The antibody Fv studied here covers a patch of ClpS, the ATP-dependent Clp protease adapter protein from Pseudomonadota, where an acidic loop lies beside two helices bearing both hydrophobic and charged side chains.

Target sequence: MLLLNDDYTPMDFVIVVLQKYFGMDRERATRVMLQVHREGMGICGTFPRDIATTKVEQVASFARQHQHPLACVMEEN

Starting design: VH: EVQLVESGGGLVQPGGSLRLSCAASGFTISNAIISWVRQAPGKGLEWVASIFPGTGDKDYADSVKGRFTISADTSKNTAYLQMNSLRAEDTAVYYCARQKEMSKAFDLWGQGTLVTVSS VL: DIQMTQSPSSLSASVGDRVTITCRASQDISTKLAWYQQKPGKAPKLLIYSASTLQSGVPSRFSGSGSGTDFTLTISSLQPEDFATYYCQQHLKYPLTFGQGTKVEIK

Structure prediction before any mutation:
């Protein structure tokens, strides 16, 4: 699963999403946030398809609730 | 009030060194990306370096890599630019600036400090 | 590295004129383009980011458009306080790069 960069989402919100939905501690979430900022996307983890689909929906719902365009996407491997 | 204030500019000879400071107020630099952008007299803007003080992650322009070091002291809420092996082409006004959220656009700028490298 | 080229390098205009400045990137930058205003002796001020998003507090007479490689800043009715130099900047990736500037002068 990949978190996608945008120009509008606050840095702190990206960290919160990574902690809340991907179980990262603050240090790891900050490193992934900087990867998203620098490279345009960052790796959130690898999950079974049904779990990954649920996380995509949860992140989108949480971001929209807070009026941010933040998104994650699935890649099948 | 949210602001950035640069200091430490001056006249220096080629090959010399100078340390610039960027003091932040109204926000915590450990949660932001702080950058240096310079402007030679009568010229345009050039990005120099960036730091995320929370982790110490840094990026440099090729023109300054190996000569300049960006750093921060989060307890003083201040970023620094150590400039070594200065050259005439480093003569510029040096601005510190904050990157806006997850973008790399700059939404907050200091007023700048002048560095003159001259024999 | 992404090179940014502005056009024109300078222009003369009167209060009330519609002013258009263009910026071209050497490669596709999607919508990752910012515009800055700089007055003599002052720091740059962010006007627009993401090609068309107005920064908070910027008058609505400023607008931006474009995507890919070609971008435009428009001032719909030039005001006395708008005489300045304008810079574009790509904010897609490091190294961050700026256009050479466009000076807008009173006619």
């Amino acid at each position: 699963m990949l978190l996608l960069n945008d120009d509008y989402t606050p840095m702190d919100f990206v960290i919160v999403v990574l902690q809340k939905y991907f179980g990262m501690d603050r240090e790891r979430a900050t490193r992934v946030m900087l990867q998203v900022h620098r490279e345009g996307m960052g790796i959130c983890g690898t999950f079974p398809r049904d779990i990954a689909t649920t996380k995509v929906e949860q992140v989108a719902s949480f971001a929209r609730q807070h009026q941010h365009p933040l998104a994650c996407v699935m890649e099948e491997n | 009030e949210v602001q950035l204030v640069e200091s430490g500019g001056g006249l220096v000879q080629p090959g010399g060194s100078l340390r610039l400071s960027c003091a932040a107020s109204g926000f915590t630099i450990s949660n932001a990306i702080i950058s240096w952008v310079r402007q030679a007299p009568g010229k345009g803007l050039e990005w120099v370096a960036s730091i995320f003080p929370g982790t110490g992650d840094k990026d440099y322009a090729d023109s300054v890599k190996g000569r300049f070091t960006i750093s921060a002291d989060t307890s003083k809420n201040t970023a620094y630019l150590q400039m070594n092996s200065l050259r005439a082409e480093d003569t510029a006004v040096y601005y510190c600036a904050r990157q806006k959220e997850m973008s790399k656009a700059f939404d907050l700028w200091g007023q700048g400090t002048l560095v003159t490298v001259s024999s | 590295d992404i090179q940014m080229t502005q056009s024109p390098s300078s222009l003369s205009a009167s209060v009330g004129d519609r002013v258009t400045i263009t910026c071209r990137a050497s490669q596709d930058i999607s919508t990752k383009l910012a515009w800055y205003q700089q007055k003599p002796g002052k720091a740059p001020k962010l006007l627009i980011y993401s090609a068309s998003t107005l920064q908070s507090g910027v008058p609505s007479r400023f607008s931006g458009s474009g995507s890919g490689t070609d971008f435009t800043l428009t001032i719909s009715s030039l005001q006395p306080e708008d005489f300045a130099t304008y810079y574009c900047q790509q904010h897609l990736k490091y190294p961050l790069t700026f256009g050479q500037g466009t000076k807008v002068e009173i006619k």

Numbering runs sequentially along each chain. Binder residues are marked VH or VL, and unmarked residues belong to ClpS. Initially, VL meets the loop at D7 and Y8, CDR-H2 rests on the helix around L34, and CDR-H3 reaches between the loop and H37. All structures are modeled, and the effects on binding are computed estimates, untested by experiment.

## Round 1: VH D57Q/S103Y

In the VH D57Q/S103Y variant, the predicted interaction with ClpS is greatly weakened. Originally, VH D57 forms a salt bridge with R31, while VH S103 lies against D7 and hydrogen-bonds through its backbone to H37. The variant cannot be placed reliably on the target, so its contacts offer no explanation. The starting design remains the current lead.

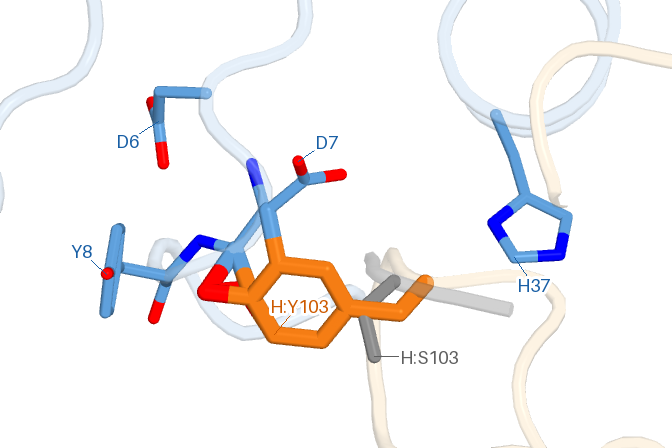
VH S103Y near D6, D7, Y8 and H37, with the old side chain gray, the new one orange and target residues blue. Throughout, dashed lines are the polar contacts of just the one model drawn; a bond that most other predictions lack is treated as absent in the text.

## Round 2: VH T55Q

Predicted affinity following VH T55Q stays about level with the current lead. The longer CDR-H2 side chain keeps the contact with L34, reaches T30 and hydrogen-bonds to the E27 backbone. These additions bring no evident benefit, and the edit is dropped.

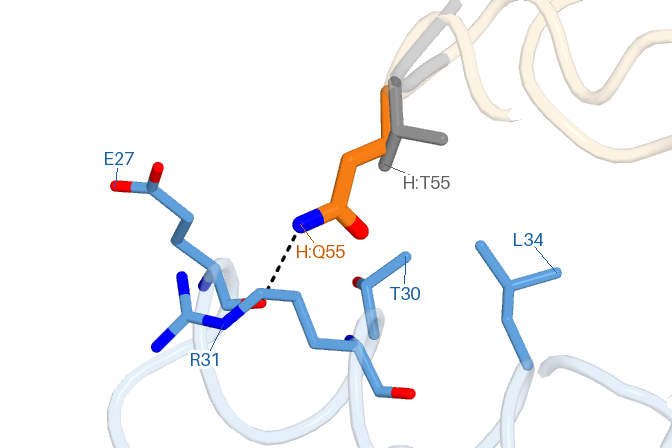
VH T55Q beside E27, T30, R31 and L34.

## Round 3: VH E101N

What VH E101N does is boost predicted binding. The CDR-H3 glutamate touches only P10, whereas asparagine lies along Y8, T9 and P10 and hydrogen-bonds to the Y8 backbone. Elsewhere, VH N31 gains hydrogen bonds to D12 and R26, while VL Y94 loses its packing against H37. The shorter side chain probably fits the loop better. This variant becomes the current lead.

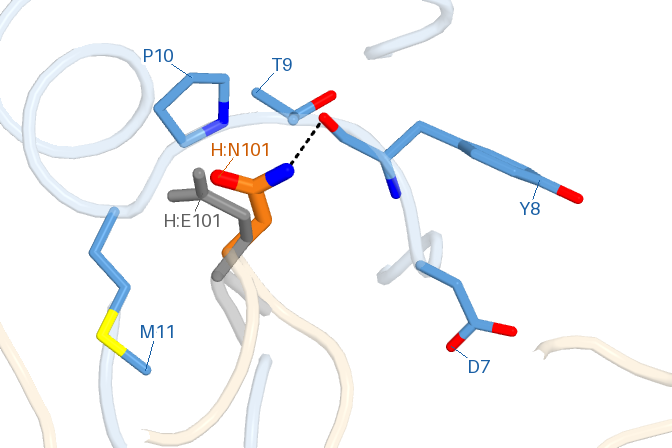
VH E101N along target residues D7 to M11.

## Round 4: VH A32K/F52Y

If the binder undergoes VH A32K/F52Y, its complex is expected to form more readily. VH Y52 covers the same largely hydrophobic surface as phenylalanine: M11, T30, M33 and L34. VH A32 in CDR-H1 only grazes M11, its lysine replacement makes no lasting contact, and VH N31 loses its bond to R26. The contacts do not explain the gain. Both edits are carried forward.

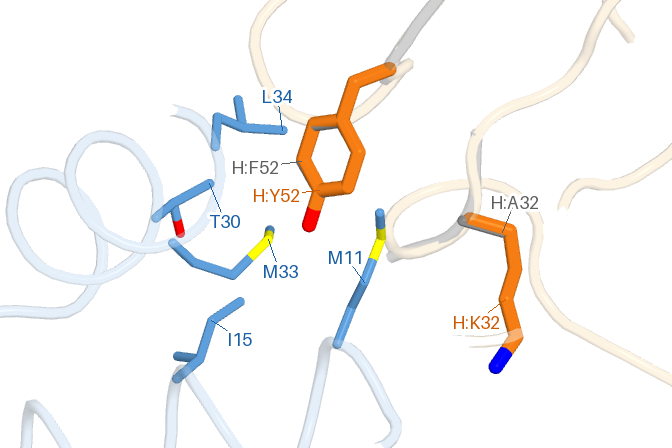
VH A32K/F52Y with M11, I15, T30, M33 and L34.

## Round 5: VL K32N

VL K32N appears to impair modeled binding. The CDR-L1 lysine rests against D7 and forms a salt bridge with it, but the shorter, neutral asparagine scarcely reaches it. Hydrogen bonds around H37 also rearrange. The lost charge pair is a likely cause, and lysine stays.

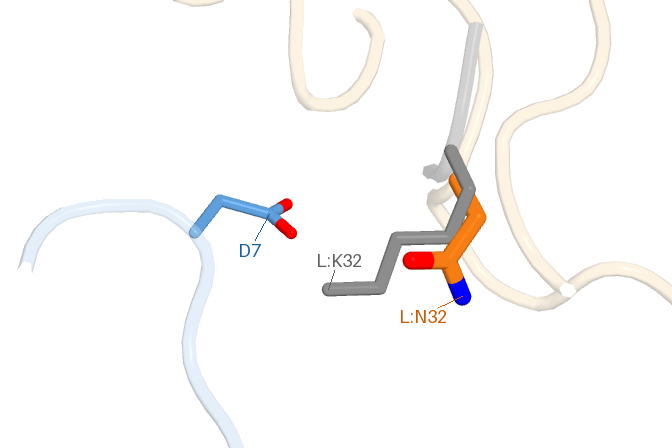
VL K32N beside D7.

## Round 6: VH T55A with VL S50N/T53N

In the variant combining VH T55A with VL S50N/T53N, the predicted interaction is much weaker. VH A55 largely gives up contact with T30 and L34. In CDR-L2, both asparagines still hydrogen-bond to Y8, but the bond from VL S50 to D7 disappears, and bonds around H37 shift. Any of these changes could contribute, and no edit is kept.

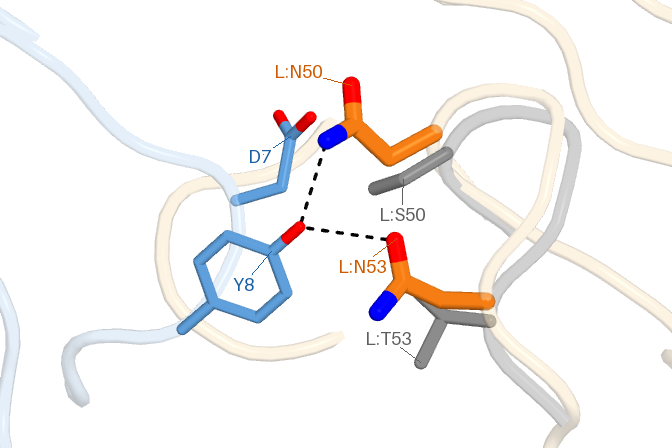
VL S50N/T53N facing D7 and Y8.

## Round 7: VH N101G

Computed affinity following VH N101G falls sharply relative to the current lead. Glycine loses the hydrogen bond to the Y8 backbone and merely brushes the target. Lost packing along the loop, perhaps with added CDR-H3 flexibility, plausibly accounts for the drop. Asparagine is retained.

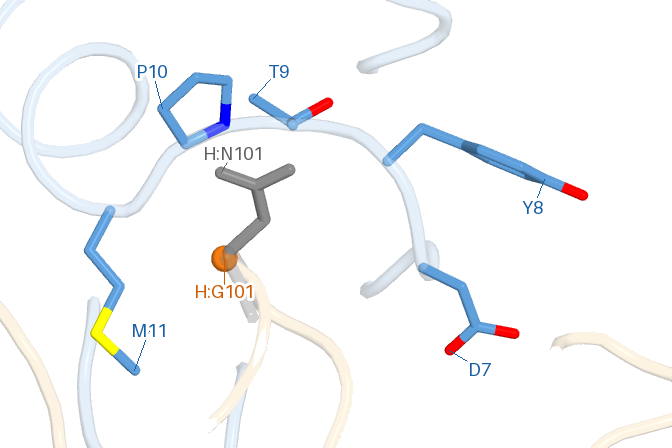
VH N101G along target residues D7 to M11.

## Round 8: VH N101Y with VL T53N

What VH N101Y and VL T53N do together is greatly reduce predicted binding. VH Y101 still covers Y8, T9 and P10 but lacks the backbone hydrogen bond. VL N53 preserves threonine's contacts with Y8, although VL S50 loses its bond there. The aromatic ring may be too bulky, but VL T53N also features in round 6 and cannot be cleared. Both are discarded.

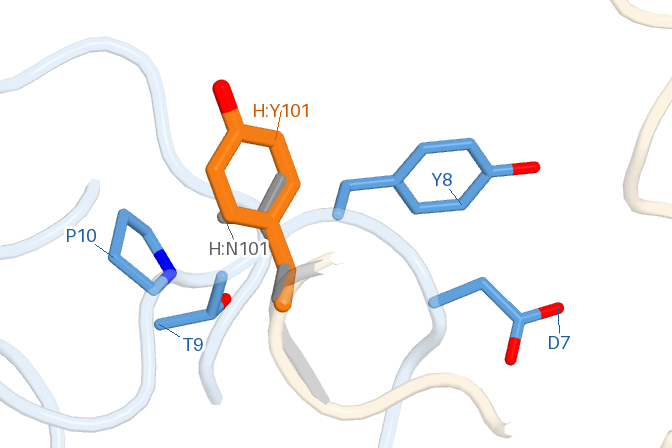
VH N101Y beside D7, Y8, T9 and P10.

## Round 9: VH K104L with VL Y49I/S50I

If the binder takes on VH K104L and VL Y49I/S50I, its complex is predicted to form less readily. VH L104 touches H37 without lysine's bond to its backbone. Framework residue VL I49 loses tyrosine's contact with Y8, and VL I50 trades hydrogen bonds to D7 and Y8 for packing. Although D7 finds new partners in VH S103 and VL H91, these aliphatic side chains seem collectively ill suited to such polar surroundings. The current lead stands.

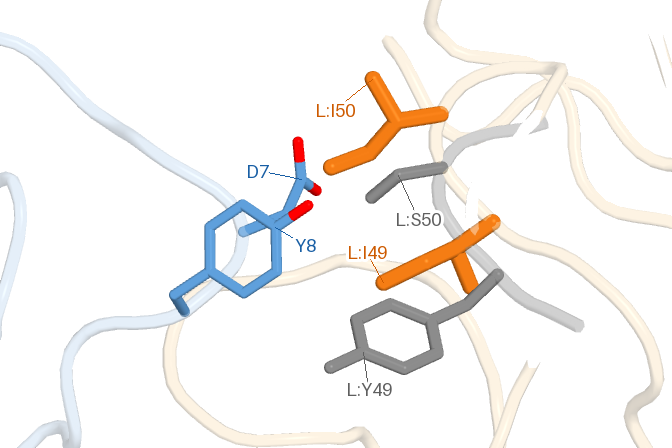
VL Y49I/S50I facing D7 and Y8.

## Round 10: VL Y49N/Y94T

VL Y49N/Y94T appears to weaken binding in the model. VL N49 exchanges packing against Y8 for a hydrogen bond to the D7 backbone. In CDR-L3, VL T94 loses tyrosine's faint contact with H37 and R38, and the VH S103 bond to H37 also goes. One new hydrogen bond apparently cannot offset these losses, so both tyrosines stay.

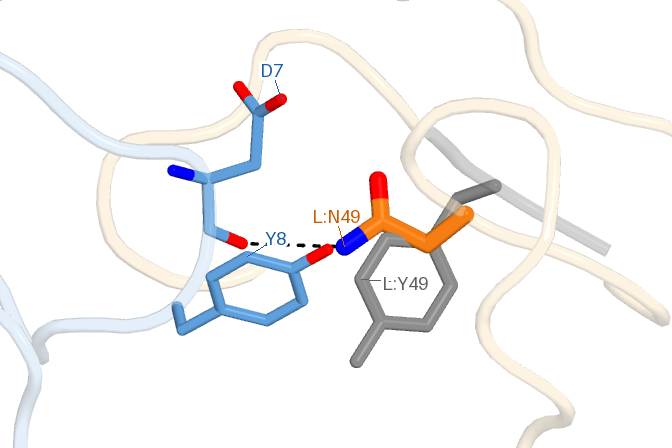
VL Y49N near D7 and Y8.

## Round 11: VL K32R/Y49P

In the VL K32R/Y49P variant, the modeled interaction is weakened. VL R32 keeps the D7 salt bridge and adds a bond to the N5 backbone. However, VL P49 makes no stable contact, and Y8 also loses its bond to VL S50 and its packing with VL T53. Disruption around Y8 is the likelier cause, though neither edit is tested alone. Neither is kept.

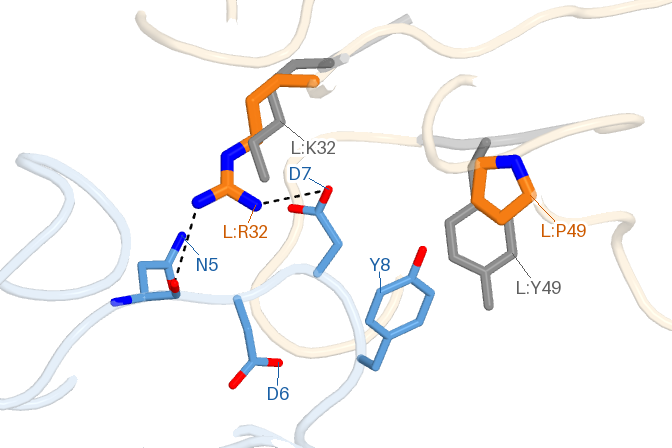
VL K32R/Y49P with N5, D6, D7 and Y8.

## Round 12: VH M102Y with VL H91K

Against the current lead, predicted affinity following VH M102Y and VL H91K decreases steeply. VH M102 nestles among M11, V14, M33, V36 and H37, with backbone hydrogen bonds to N5 and T9, while VL H91 only grazes D7. The variant yields no trustworthy bound structure and is set aside. A rigid tyrosine may not fit where flexible methionine does, but the lysine could also be responsible.

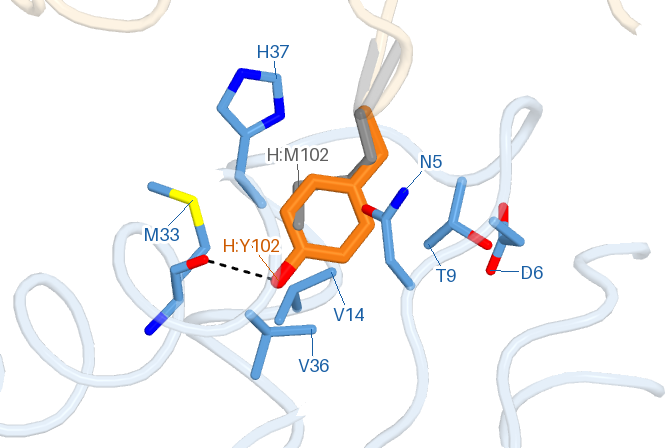
VH M102Y among N5, T9, V14, M33, V36 and H37.

## Round 13: VH N101D with VL S50D

What VH N101D and VL S50D do is leave predicted binding about as it was. VH D101 keeps the packing along Y8, T9 and P10 without the backbone bond. VL D50 still bonds to Y8 but brings negative charge close to D7. New hydrogen bonds to D7 from VH K100 and VH S103 may compensate. The current lead is unchanged.

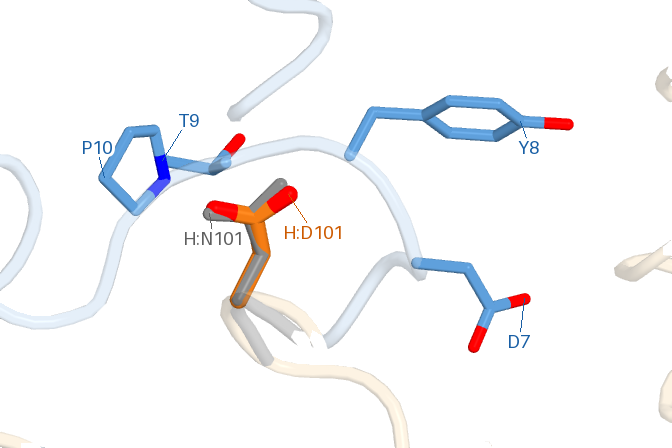
VH N101D beside D7, Y8, T9 and P10.

## Round 14: VL K32F

If the binder undergoes VL K32F, its complex is expected to form less readily. Phenylalanine maintains contact with D7 but cannot form a salt bridge, and bonds around H37 shift as in round 5. Together, the two rounds suggest that touching D7 is no substitute for pairing with its charge. The edit is dropped.

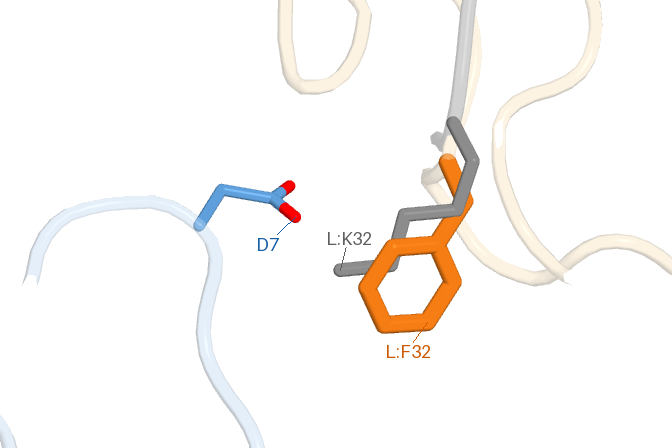
VL K32F beside D7.

## Round 15: VH N31R/K58P with VL Y49F

VH N31R/K58P with VL Y49F appears to improve modeled binding. In CDR-H1, VH R31 replaces a hydrogen bond to D12 with a salt bridge, despite approaching the positive R26. VL F49 keeps a ring against Y8 and also touches D7. VH P58, like the lysine before it, hardly contacts R38, while VH D57 loses contact with L34. The salt bridge is a plausible contributor, but no edit is isolated. All three are kept.

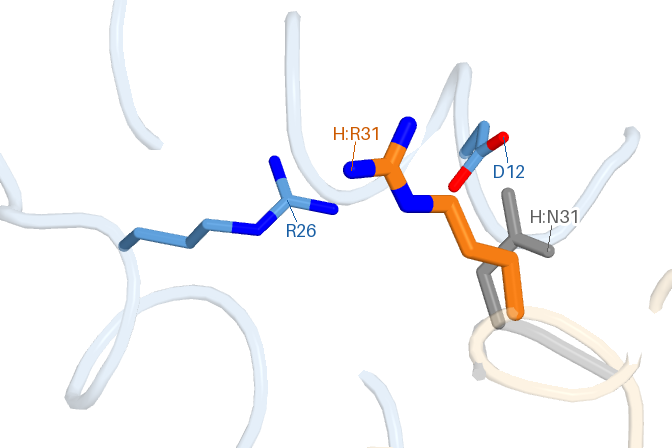
VH N31R with D12 and R26.

## The resulting design

The best design carries VH N31R/A32K/F52Y/K58P/E101N and VL Y49F. It is predicted to bind far better than the start, with a confidently modeled interface.

Final sequence: VH: EVQLVESGGGLVQPGGSLRLSCAASGFTISRKIISWVRQAPGKGLEWVASIYPGTGDPDYADSVKGRFTISADTSKNTAYLQMNSLRAEDTAVYYCARQKNMSKAFDLWGQGTLVTVSS VL: DIQMTQSPSSLSASVGDRVTITCRASQDISTKLAWYQQKPGKAPKLLIFSASTLQSGVPSRFSGSGSGTDFTLTISSLQPEDFATYYCQQHLKYPLTFGQGTKVEIK

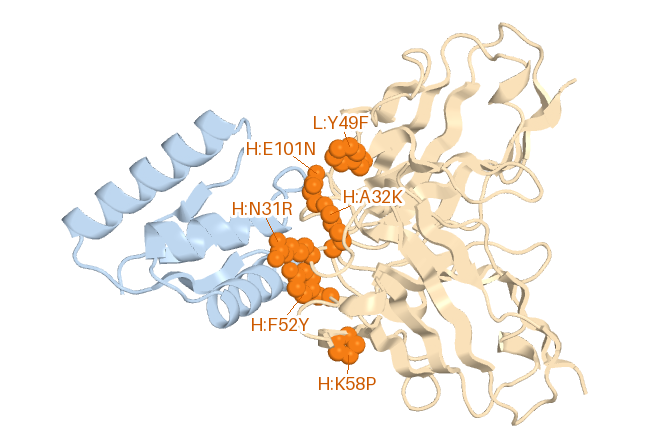
The final complex, with ClpS pale blue, the binder pale orange and side chains that differ from the start as orange spheres.

## What ClpS wants from a binder

The predictions favor a CDR-H3 that spans loop and helices. VH M102 supplies a flexible hydrophobic side chain at the center, while VH Q99, VH S103 and VH K104 hydrogen-bond to H37. VH position 101 does best with a compact polar residue: asparagine, or possibly aspartate, tested only alongside VL S50D.

Around this center, the models favor positive charge opposite the aspartates, with VL K32 at D7 and, less certainly, VH R31 at D12. The best design retains aromatic rings at VH position 52 against the helices and at VL position 49 against Y8, with the small hydroxyl-bearing VL S50 and VL T53 bonding to the loop.

The clearest things to avoid are glycine at VH position 101 and neutral replacements for VL K32. Combined edits also caution against tyrosine at VH positions 101 to 103, losing the ring at VL position 49, and exchanging hydrogen-bonding residues for aliphatic ones.